Changes to a minibinder against a Cryptosporidium RanBD1 protein

The target was a RanBD1 domain-containing protein from Cryptosporidium, possibly a single domain of it: MEYTNRKLYGGAITLNIPKEFDDISNVRDIPDHQEVFVDEFSESSIIVEILDPIDFAGCRNVAEYYFMDISEFNSSLDTRIIYSEPLSTYSNDLEISKCFGNQKLDKRYPDGIRREELDLYLLVLRVVSKKADIVISFNNPTGCAAIKKSLHKNTDNRRHTEKEIREIMDEILRSFIIKDYNLFL

The starting binder had 63 residues: MRRRKEINFQKEKKFSGRIDDDDDGSRLVFFSRNEDGQALLFILSLNSDGELTIRYFFVYIRD

The site was broad. The binder's N-terminal loop ran along target Ile50 to Asp52 and Leu183 to Leu185. Its strands covered the largely acidic stretch from target Asp22 to Glu43 and reached target Lys107 to Pro110. All structures and outcomes here are a model's predictions, plausible but not verified by measurement.

Round 1. Lys5Arg, in the binder's N-terminal loop, was predicted to be harmless. Arginine kept lysine's hydrogen bonds to the backbone of target Ile50, Lys130, Lys131 and Leu185, while losing its packing against target Asp52 and Ala132. Either long, positive side chain apparently served. With nothing gained, the running best kept lysine.

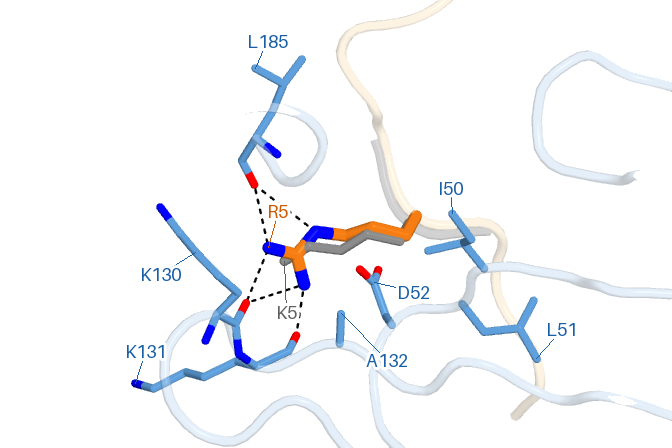
Lys5Arg near target Ile50, Lys130, Lys131 and Leu185, with the old side chain gray, the new one orange and target residues blue. These views use one predicted model apiece and draw its polar contacts as dashes; the discussion ignores those that don't recur across predictions.

Round 2. Arg55Ile, on the binder's fourth strand, greatly reduced predicted binding. Arginine had formed a salt bridge with target Glu43 and hydrogen bonds to target His152 and the Glu40 backbone. Isoleucine's side chain can do neither, which may explain why the model could no longer place the binder reliably.

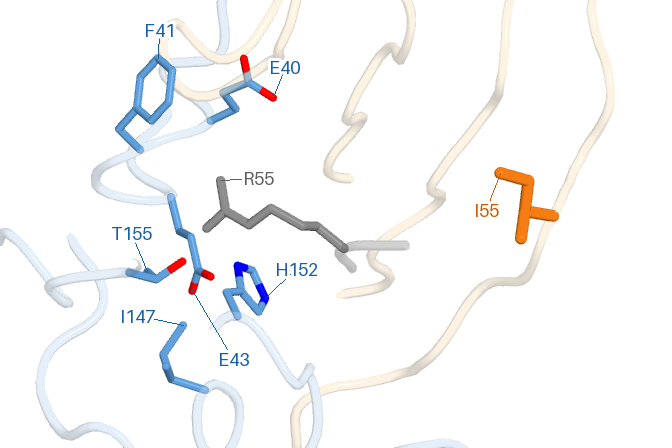
Arg55Ile near target Glu40, Glu43 and His152, with the variant laid onto the earlier design's pose.

Round 3. Arg62Lys, near the binder's C-terminus, was predicted to be very harmful. Arginine had bridged to target Glu49 and Asp69 and rested against target Ile70 and Phe73. Lysine touched only Phe73, and the binder shifted. Charge alone seemed insufficient without arginine's broad guanidinium group.

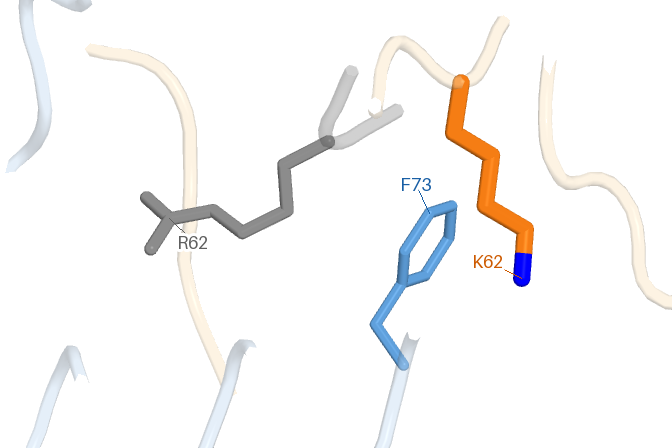
Arg62Lys beside target Phe73, with the old binder laid onto the new pose.

Round 4. With Tyr56Phe, on the fourth strand, predicted binding fell sharply. Tyrosine had lain against target Tyr109 and Pro110, whereas the variant had no dependable placement. Only a hydroxyl was removed, and it had shown no hydrogen bond to the target, so the contacts did not explain the loss.

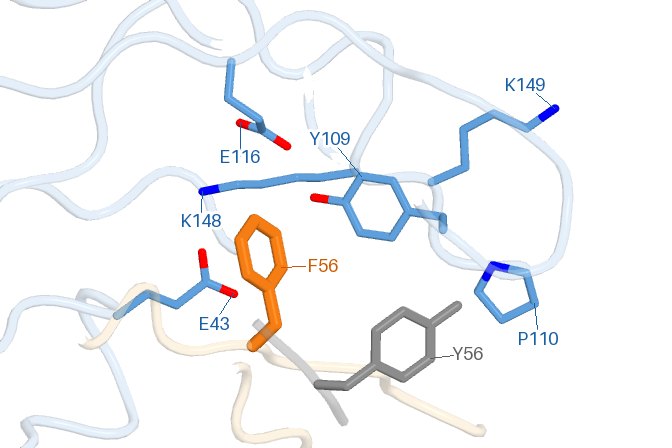
Tyr56Phe near target Tyr109 and Pro110.

Round 5. Arg55Trp was predicted to do great harm. The binder's position again became uncertain. Tryptophan is large and can donate a hydrogen bond, but a rigid, neutral ring was probably a poor substitute for arginine beside target Glu40 and Glu43.

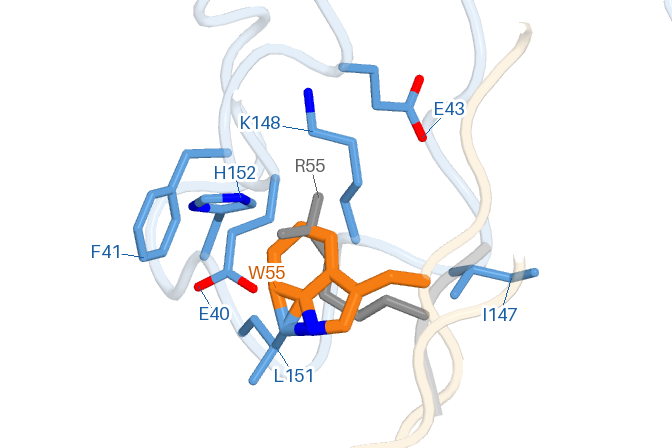
Arg55Trp near target Glu40, Glu43 and His152.

Round 6. Asn34Ile, on the binder's second strand, reduced predicted binding severely. Asparagine had hydrogen-bonded to the backbone of target Arg108, while isoleucine made no lasting contact. Losing the amide was a likely cause, although binder Lys11, Lys14 and Phe15 also rearranged their contacts.

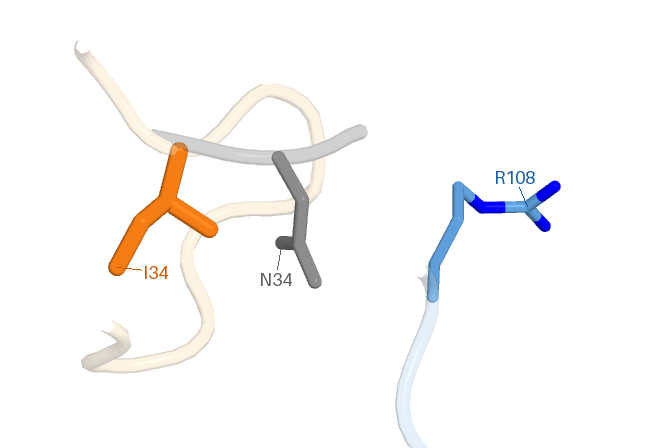
Asn34Ile beside target Arg108.

Round 7. Predicted binding was much reduced by Arg55His. Histidine preserved the hydrogen bond to the target Glu40 backbone, but the Glu43 salt bridge and His152 contacts disappeared and the binder moved. The position seemed to need reach and charge as well as polarity.

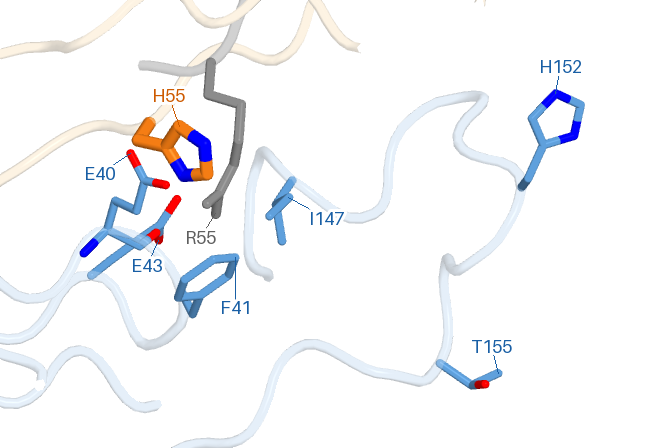
Arg55His near target Glu40, Glu43 and His152.

Round 8. Phe15Glu, in the loop before the binder's first strand, was predicted to be helpful. Phenylalanine had rested on target Asn26, with its backbone bonded to target Asn26 and Arg28. Glutamate instead formed a salt bridge with Arg28, and binder Lys14 took over the backbone bonds. Binder Lys14 and Arg18 lost salt bridges to target Asp32 and Asp22, respectively, so the benefit probably came from the new charge pair and the resettled loop together. This became the running best.

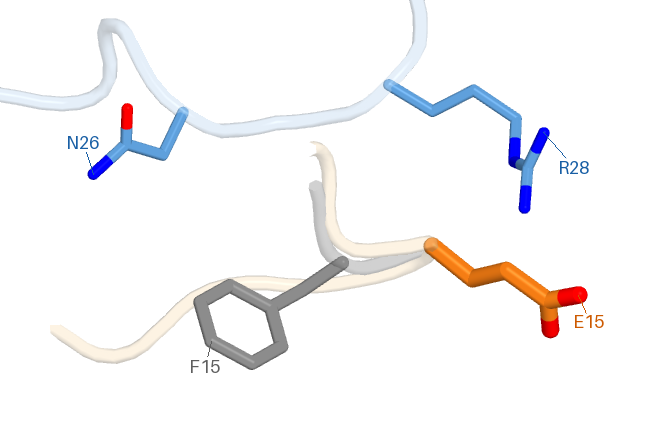
Phe15Glu beside target Asn26 and Arg28.

Round 9. Arg62Ala reduced predicted binding. Alanine only grazed target Glu49 and Phe73, giving up arginine's salt bridges and packing. Binder Phe31 also lost touch with target Ile24 and Val27. The penalty was milder than lysine's, though against a different running best, and both results suggested that this site suited arginine in particular.

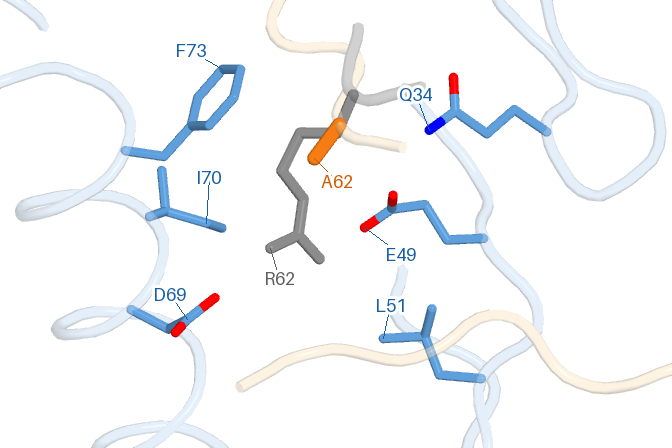
Arg62Ala near target Glu49, Asp69, Ile70 and Phe73.

Round 10. Arg2Glu, at the binder's N-terminal end, was predicted to be strongly harmful. Arginine had lain against target Asp69, and glutamate put a negative charge beside that acid. Repulsion was the likely cause, and the binder's second strand also lost contacts with target Ile24, Val27 and Asp29.

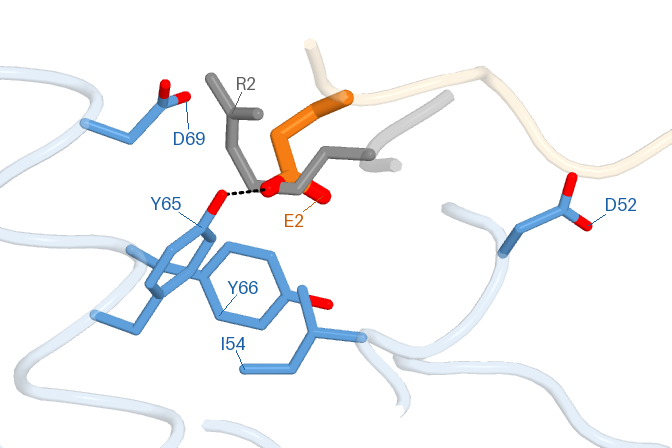
Arg2Glu near target Tyr65, Tyr66 and Asp69.

Round 11. After Asn34Leu, predicted binding was reduced. Asparagine had both touched target Arg108 and hydrogen-bonded to its backbone. Leucine scarcely reached it, and neighbouring binder Glu35 stopped packing there too. As with isoleucine, a hydrocarbon side chain apparently could not replace the amide.

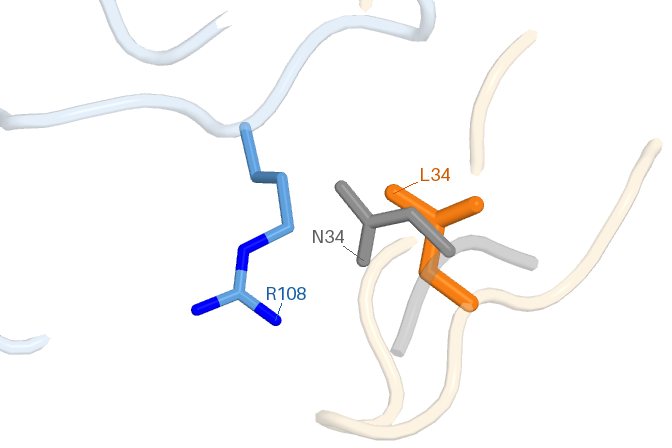
Asn34Leu beside target Arg108.

Round 12. Arg27Phe, on the second strand, brought a large drop in predicted binding. Arginine had paired with target Asp22 and Glu40, and without it the model found no convincing arrangement of the complex. A neutral ring presumably left these acids without their partner.

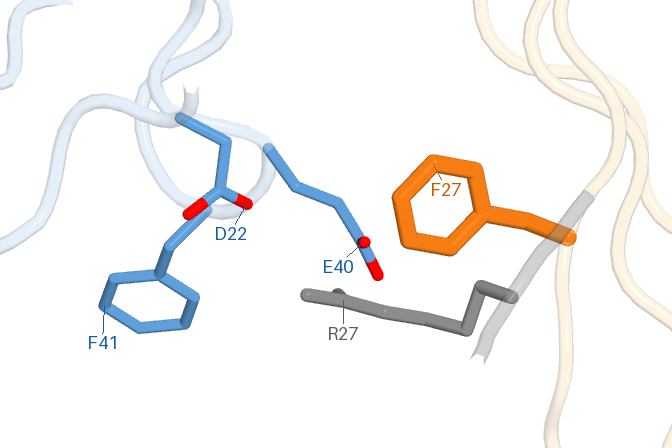
Arg27Phe near target Asp22, Glu40 and Phe41.

Round 13. Gly17Leu, on the first strand, improved predicted binding. Glycine had only brushed target Val27, while leucine packed against both Val27 and Ile24, probably filling spare room over this hydrophobic patch. Leucine also generally suits a strand better than glycine. The change joined Glu15 in the running best.

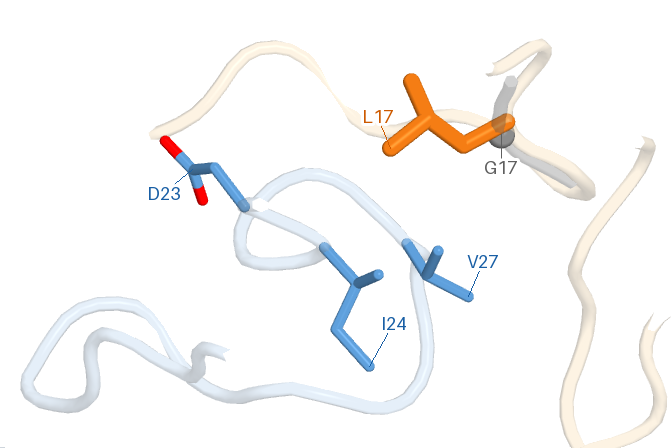
Gly17Leu beside target Ile24 and Val27.

Round 14. Arg55Ile, made now on the updated running best, was again predicted to be very harmful. By this stage arginine formed its salt bridge with target Glu40 and lay against target Ser150. With isoleucine, the binder once more lacked a reliable position. Although arginine's partner had changed, the apparent need for a long, positive side chain remained.

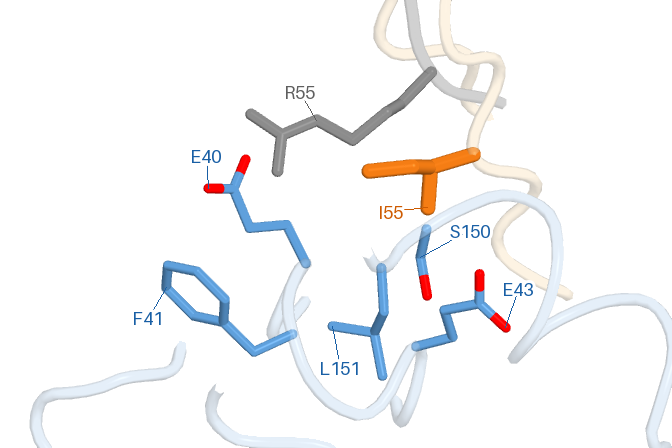
Arg55Ile near target Glu40, Glu43 and Ser150.

Round 15. Tyr56Trp left predicted binding essentially unchanged. Tryptophan covered target Tyr109 and Pro110 as tyrosine had, though binder Leu40 lost contact with Pro110. The hydroxyl itself was therefore dispensable here. Tyrosine and tryptophan are both larger and more polar than phenylalanine, which might matter, but phenylalanine was tried in an earlier design. The running best kept tyrosine.

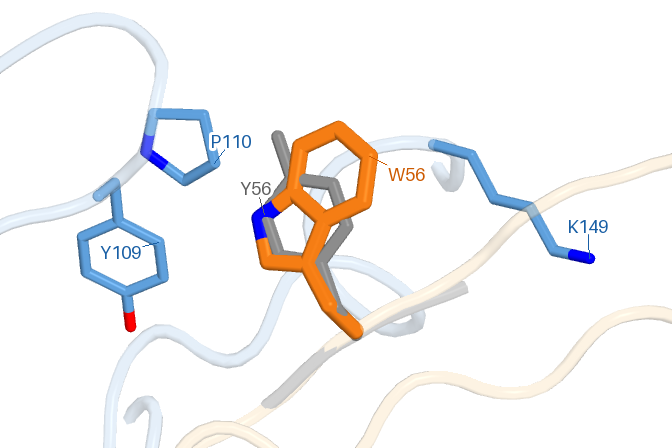
Tyr56Trp beside target Tyr109 and Pro110.

Round 16. Tyr60Pro, just past the fourth strand, was predicted to be helpful. Tyrosine had packed against target Leu105, Lys107, Leu118 and Asn139. Proline kept Asn139, gave up the others and reached target Ile47. The contacts alone did not explain the gain, but proline may have fitted more snugly or stiffened the loop leading to binder Arg62. The change was carried forward.

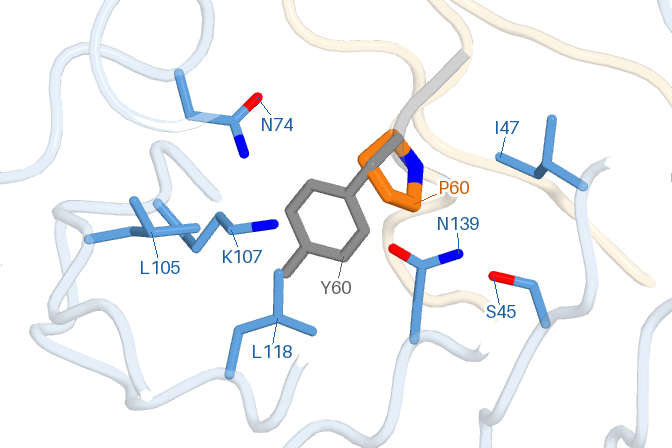
Tyr60Pro near target Ile47, Leu105, Lys107, Leu118 and Asn139.

The best design combined Phe15Glu, Gly17Leu and Tyr60Pro, with a confidently modelled interface and predicted binding greatly improved over the start: MRRRKEINFQKEKKESLRIDDDDDGSRLVFFSRNEDGQALLFILSLNSDGELTIRYFFVPIRD

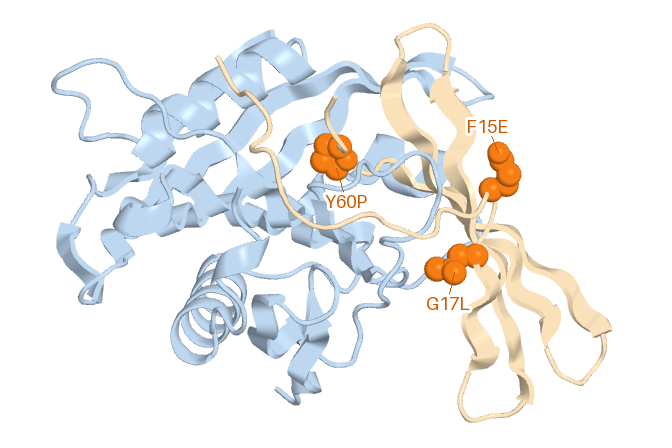
The final complex, with the target pale blue, the binder pale orange and the side chains that differ from the start as orange spheres.

For this target, the predictions favor arginines facing the acidic surface: binder Arg55 by target Glu40 and Glu43, Arg27 by target Asp22 and Glu40, and Arg62 and Arg2 by target Glu49 and Asp69. They also favor glutamate at binder position 15 opposite target Arg28, and asparagine at binder position 34 for the backbone of target Arg108. Binder position 5 accepts lysine or arginine.

Packing is predicted to work best with binder Leu17 over target Ile24 and Val27, tyrosine or tryptophan at binder position 56 over target Tyr109 and Pro110, and binder Pro60 against target Ile47 and Asn139. Binder Ile7, Phe31, Phe57 and Phe58 also packed against the target but were never varied. The predictions argue against neutral replacements for the binder's salt-bridging arginines, lysine at position 62, an acid at position 2, hydrophobic residues at position 34 and phenylalanine at position 56.